Biochemist: The target is a CesT family type III secretion system chaperone from Endozoicomonadaceae: MSFKNLMHSFARQNNLEELDFRDNKYHLVLDDLVRLTCFQANGECYFHGILAPLPKDPSTREDLLVRLLKTSLALMQSQRVILCIEPDGLNLGLYLTRPLQGLDETMLTTALVEYVNGFEIFKKEVDRDGSQHHPGLMMLP

The starting nanobody, numbered sequentially rather than by an antibody scheme, is: QVQLVETGGGLVQPGGSLRLSCTASGFDSSKNPMTWYRQAPGKQRELVAVITPIGDKTNYTDSVRGRFTISRDNTKNMVYLQMNSLKPEDTAVYYCNVNIRSSWGQGTQVTVSS

Backbone model:
Amino acid sequence: MSFKNLMHSFARQNNLEELDFRDNKYHLVLDDLVRLTCFQANGECYFHGILAPLPKDPSTREDLLVRLLKTSLALMQSQRVILCIEPDGLNLGLYLTRPLQGLDETMLTTALVEYVNGFEIFKKEVDRDGSQHHPGLMMLP
Amino acid sequence: QVQLVETGGGLVQPGGSLRLSCTASGFDSSKNPMTWYRQAPGKQRELVAVITPIGDKTNYTDSVRGRFTISRDNTKNMVYLQMNSLKPEDTAVYYCNVNIRSSWGQGTQVTVSS
Repeated sequence: MSFKNLMHSFARQNNLEELDFRDNKYHLVLDDLVRLTCFQANGECYFHGILAPLPKDPSTREDLLVRLLKTSLALMQSQRVILCIEPDGLNLGLYLTRPLQGLDETMLTTALVEYVNGFEIFKKEVDRDGSQHHPGLMMLP
Repeated sequence: QVQLVETGGGLVQPGGSLRLSCTASGFDSSKNPMTWYRQAPGKQRELVAVITPIGDKTNYTDSVRGRFTISRDNTKNMVYLQMNSLKPEDTAVYYCNVNIRSSWGQGTQVTVSS
């Protein structure tokens, strides 16, 4: 199945609106919260999105990066998402990849579910650190 | 407006079986993929199983493959998770979810006592 045909089948299966294809990537917006792209390169399918800007304060940035790396390790067994600093050096990105060979729309849906779940977990971790002043209060859904 | 209600959890011995049910309302579930997740205390929520809208294809996380079976009955607007050969590590609150959206029910507790 061509990647284009796979993406259209995938979008239909997940009730996604018309696909926005530009810059060789499919742009998706989920629940007005998760903005991501889906594209192919080197025999792989990629999901990618911007998680958050890096804090400008070096101490805050270091503390956040340490916590996010620990979270990344904790997710490695079940959600294979990859946390990165973007090439601009200003933003945190989140990636997930799958081999294109043998990939169908149900497997791609499973990968998207994994990506979104990982994104939400990392986003909560980013938001938890943003206060620096709420060490004793934890609000969980 | 989407509502999801999970039932069928309980206390079971290792090696036992449970069947979870998810009742969907406020939408036509037959047009949506459905997903089961679980979250153990102190751990991150993880995917368990996915089923296509018509039920012809399924996928599972590796830790449950061969033991759990997701199914659906579109005439009843229901999704099921048959859990066999249960292990203590399967202890968690189990949730169903419609599509890939962030719409969650209360979940149903599964406890596998050793």

Structural biologist: Every structure and every effect on binding here comes from computation, not from experiment.

Biochemist: The nanobody's V50, in CDR2, rests against target T110. Which binds more strongly, V50T or the starting baseline?

Structural biologist: The baseline is predicted to bind more strongly. The candidate has no reliable pose. Threonine trades a methyl for a hydroxyl at similar size, so this spot may prefer a nonpolar surface.

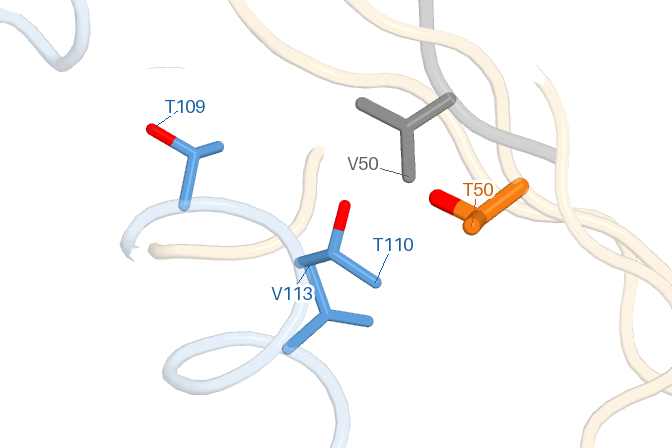
V50T, with the old side chain gray, the new one orange, and target T109, T110 and V113 blue. Each close-up shows one of several predicted models, with close polar atoms joined by dashes; some don't hold up in repeat predictions, and the text doesn't count them.

Biochemist: R101 in CDR3 lies against target D31 and forms a salt bridge with it. Is R101L worth synthesizing for tighter binding?

Structural biologist: No, it is expected to bind worse. Its placement is uncertain, but leucine cannot pair with a carboxylate, which may be the cost.

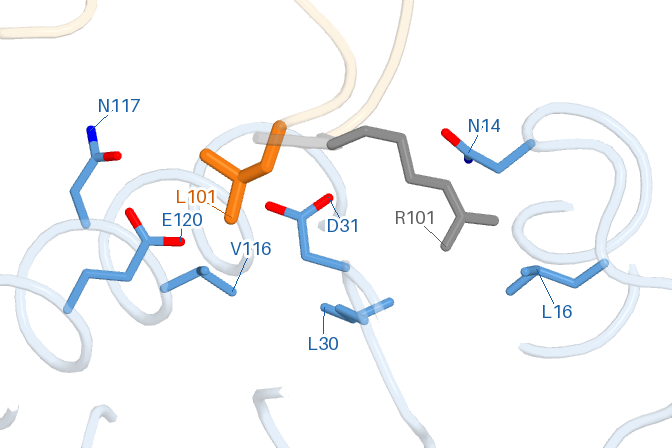
R101L, with target L30, D31 and E120.

Biochemist: Next door, I100 touches target L30, L112 and V113. What happens to binding with I100Q?

Structural biologist: Predicted binding decreases. No dependable pose emerges, though a polar amide is plausibly a poor partner for those hydrophobic side chains.

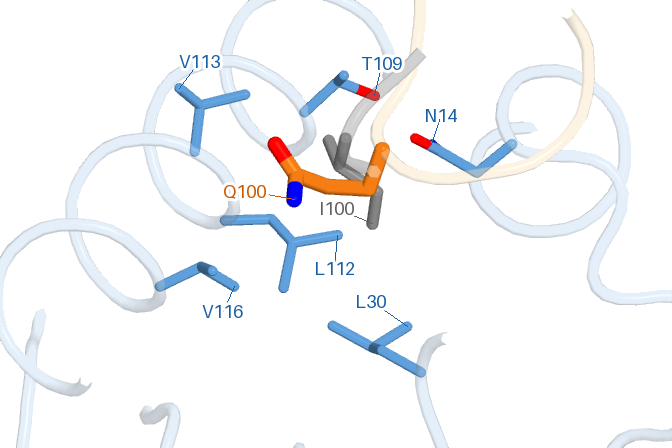
I100Q, with target L30, L112 and V113.

Biochemist: Would I100D, replacing the same isoleucine on that patch, tighten or loosen the grip?

Structural biologist: Loosen it, by the prediction. The pose is again unresolved. Burying a charge is costly, and the target's nearby D31 might repel it too.

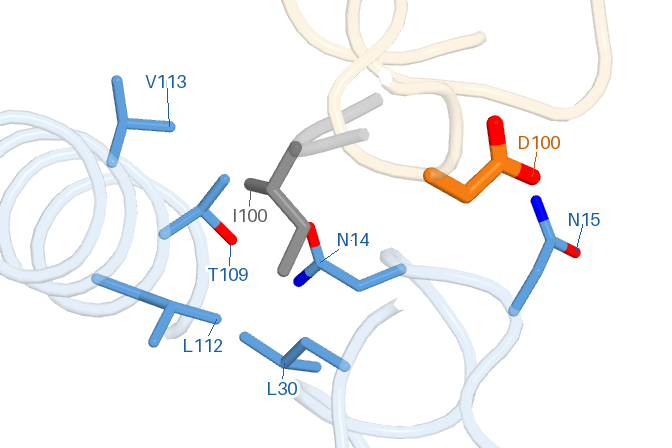
I100D laid onto the earlier design's pose, with target N14, L30, L112 and V113.

Biochemist: K57 in CDR2 makes a salt bridge to target D104 and leans on T106. How does K57Y rank against the baseline?

Structural biologist: The baseline has the stronger computed binding. The candidate cannot be placed with confidence, but losing the positive charge or adding a bulky ring could be responsible.

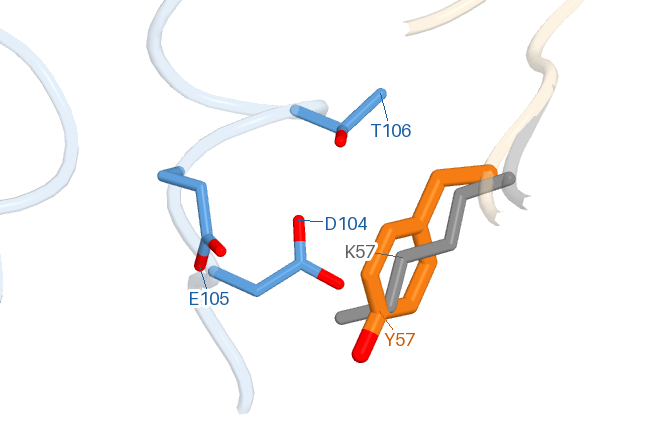
K57Y laid onto the earlier design's pose, with target D104, E105 and T106.

Biochemist: Back to the nanobody's I100, against target L30, L112 and V113. Is I100F worth making?

Structural biologist: Likely yes: predicted binding improves, and this becomes the baseline. Phenylalanine keeps those contacts and reaches target N14, while nanobody T35 now meets target V113. The larger nonpolar side chain seems to fill the patch better.

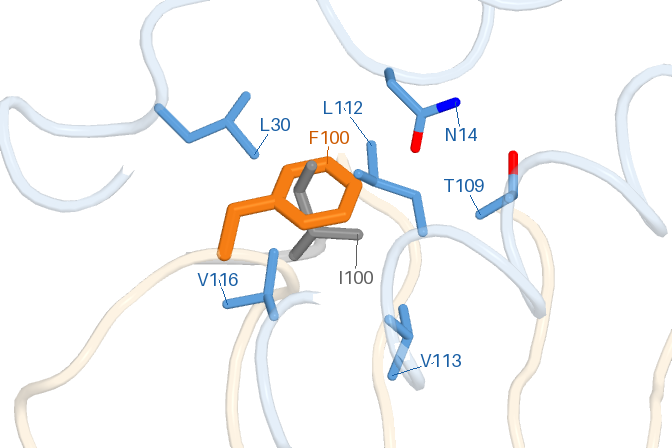
I100F, with target N14, L30, L112 and V113.

Biochemist: S102 in CDR3 only grazes target D31, L33 and E120. What does S102A do to binding?

Structural biologist: Modelled binding decreases. Alanine still brushes D31 and E120, and nanobody N32 loses its hydrogen bond to target N15. The local contacts offer no clear explanation.

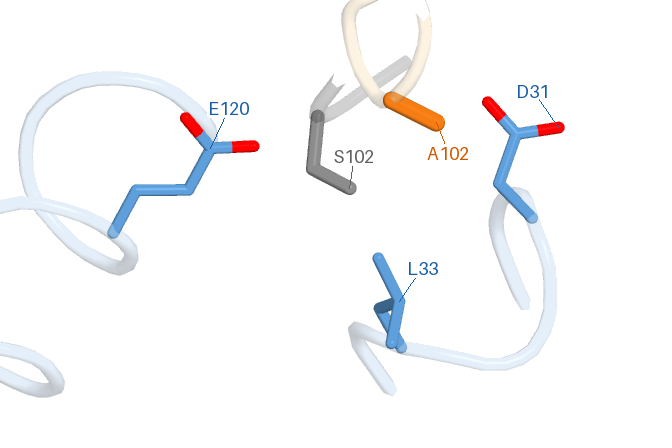
S102A, with target D31, L33 and E120.

Biochemist: In this baseline, the nanobody's R101 only skims target D31 and E120. Would R101I tighten or loosen the grip?

Structural biologist: It is predicted to loosen it greatly, and no trustworthy pose results. Such light contacts don't explain so large a loss. Since leucine also does worse, I suspect a positive charge suits these acidic surroundings better than a hydrophobic group.

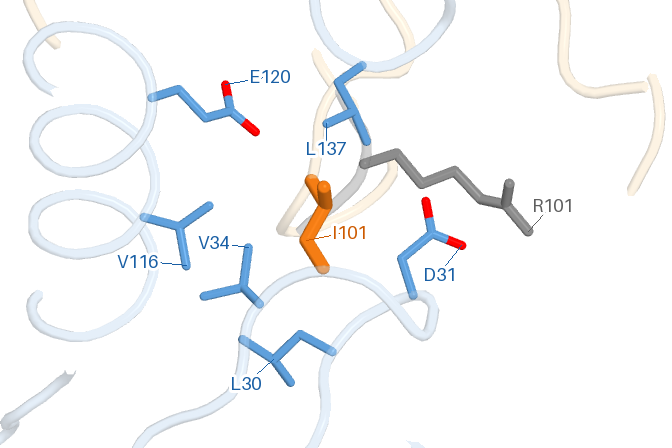
R101I, with target L30, D31, V116 and E120.

Biochemist: The nanobody's K57 still pairs with target D104 and touches T106. Which is stronger, K57R or the baseline?

Structural biologist: The baseline, according to the prediction. Arginine keeps T106 but loses the salt bridge. Nanobody T52 gains contact with target Q13, while N32 loses its hydrogen bond to target N15. With tyrosine and arginine both falling short, lysine's shape may matter alongside its charge.

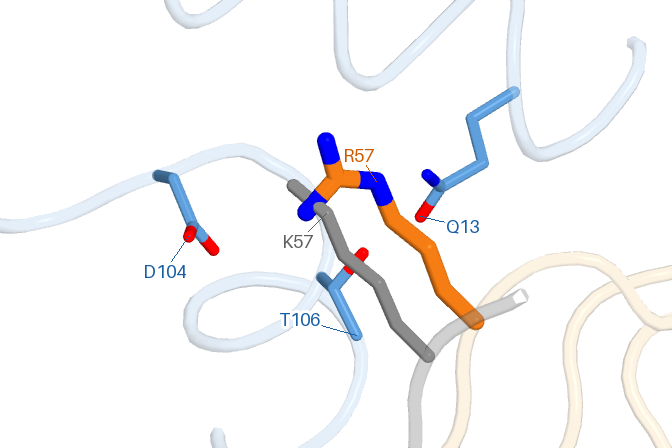
K57R, with target Q13, D104 and T106.

Biochemist: N99 in CDR3 sits against target V113. Is N99L worth synthesizing?

Structural biologist: Yes, predicted binding is far stronger, and the replacement joins I100F in the baseline. Leucine contacts both L112 and V113 on the target helix, probably matching that nonpolar surface better than an amide does.

The surroundings shift too. Nanobody F100 gains target L16 and gives up V113, nanobody T52 exchanges target T106 for Q13, and nanobody N32 loses its hydrogen bond to target N15. That bond therefore looks dispensable.

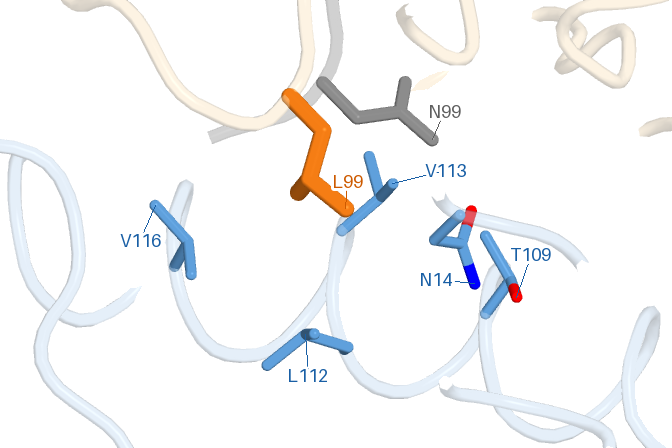
N99L, with target T109, L112, V113 and V116.

Biochemist: G55 in CDR2 has no consistent contact with the target. What happens if G55N goes in?

Structural biologist: Computed binding increases, so this is carried forward as well. The asparagine only brushes target Q13, but nanobody P53 now meets target N14, and I54 meets target N15. The benefit may be indirect, coming from how the loop settles.

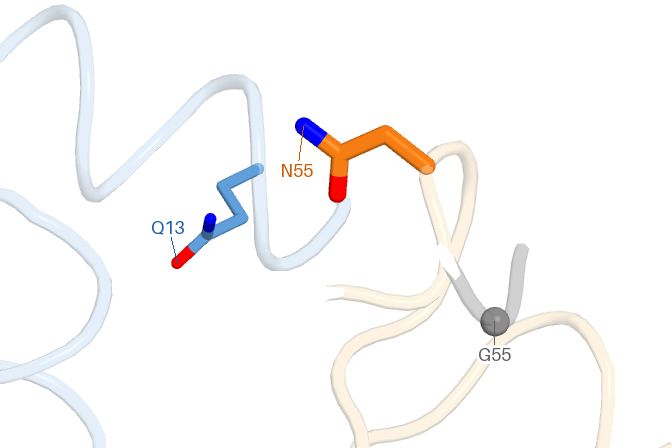
G55N, with the old binder laid onto the new pose beside target Q13.

Biochemist: The nanobody's F100 now rests on target L16 and L30. Would F100W tighten or loosen the grip?

Structural biologist: Likely neither. Predicted binding is about the same, so phenylalanine stays. Tryptophan lies against target D31 instead, and nanobody P33 picks up target T109. The gains and losses may cancel.

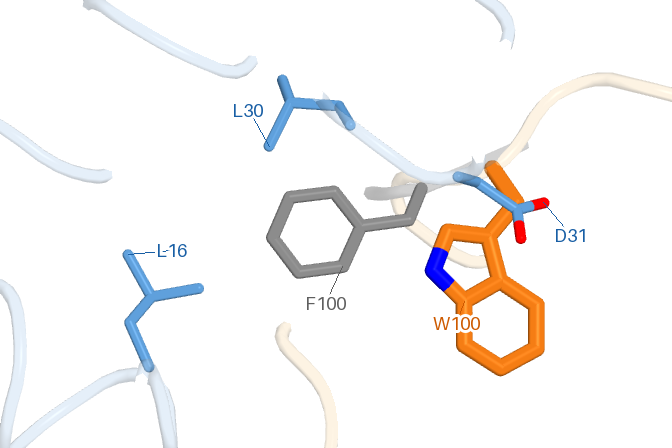
F100W, with target L16, L30 and D31.

Biochemist: I54 in CDR2 contacts target Q13 and N15. How does I54V rank against the baseline?

Structural biologist: They look equivalent in the prediction, and the baseline stands. Valine keeps Q13 but not N15, suggesting that isoleucine's extra reach adds little.

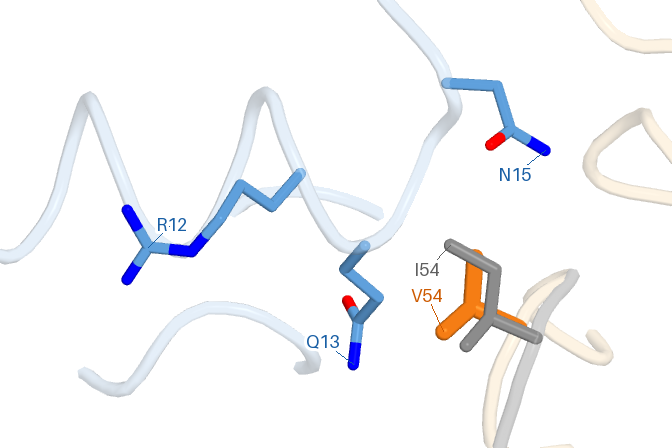
I54V, with target R12, Q13 and N15.

Biochemist: The nanobody's S102 makes only glancing contact with target D31. Is S102K worth making for tighter binding?

Structural biologist: Probably not; modelled binding looks unchanged, so serine stays. Lysine finds no lasting partner on the target. Simply putting a positive charge near an aspartate doesn't guarantee a salt bridge.

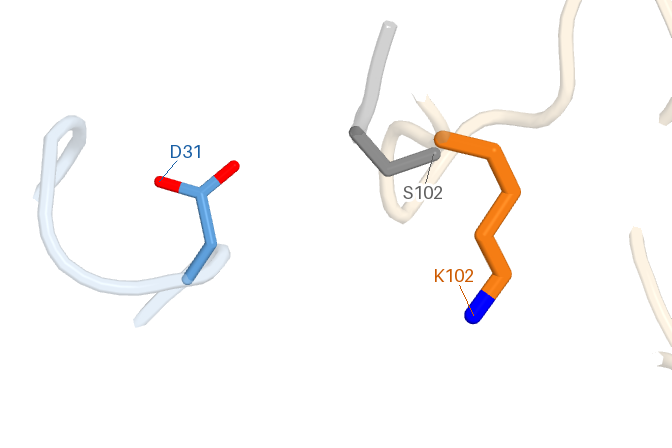
S102K, with target D31.

Biochemist: Suppose F100I restores the nanobody's original isoleucine, removing the ring that touches target L16 and L30. What happens to binding?

Structural biologist: It is predicted to decrease, so phenylalanine remains. Isoleucine touches target L30, D31, M138, M139 and L140, but not L16, and nanobody P33 gains target T109. A longer list of neighbors need not mean a better fit. An aromatic ring seems to suit this site in both backgrounds.

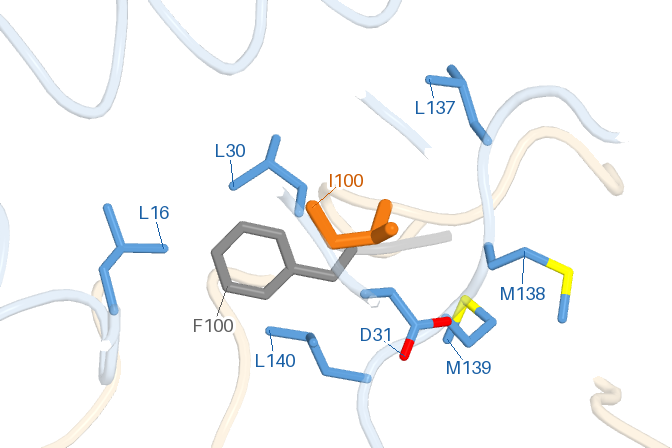
F100I, with target L16, L30, D31, M138, M139 and L140.

Biochemist: Which design comes out best overall?

Structural biologist: The one carrying G55N, N99L and I100F, which has a confidently modelled interface and far better predicted binding than the start: QVQLVETGGGLVQPGGSLRLSCTASGFDSSKNPMTWYRQAPGKQRELVAVITPINDKTNYTDSVRGRFTISRDNTKNMVYLQMNSLKPEDTAVYYCNVLFRSSWGQGTQVTVSS

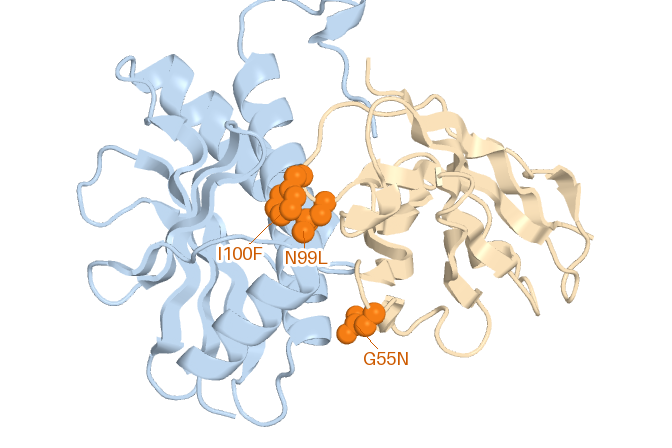
The whole final complex, with the target pale blue, the binder pale orange and the side chains that differ from the start as orange spheres.

Biochemist: So what does this target want from a binder?

Structural biologist: The predictions favor hydrophobic CDR3 side chains on its nonpolar patch: leucine at 99 against target L112 and V113, and an aromatic at 100, where phenylalanine meets target L16 and L30 and tryptophan does about as well. Beside them, they favor arginine at 101 and serine or lysine at 102, despite little direct contact.

In CDR2 they favor valine at 50 against target T110 and V113, isoleucine or valine at 54 by target Q13, asparagine at 55, and lysine at 57 by target T106, although its salt bridge is absent from the final model.

Other modelled contacts go untested by any replacement. Nanobody R45 hydrogen bonds to target N117 and pairs with E120, nanobody N59 hydrogen bonds to target T110, and nanobody K31 makes a backbone hydrogen bond with target N15. Framework Y37 and L47 cover target V113.

The predictions argue against glutamine, aspartate or a return to isoleucine at binder position 100, leucine or isoleucine at 101, alanine at 102, threonine at 50, and tyrosine or even arginine at 57.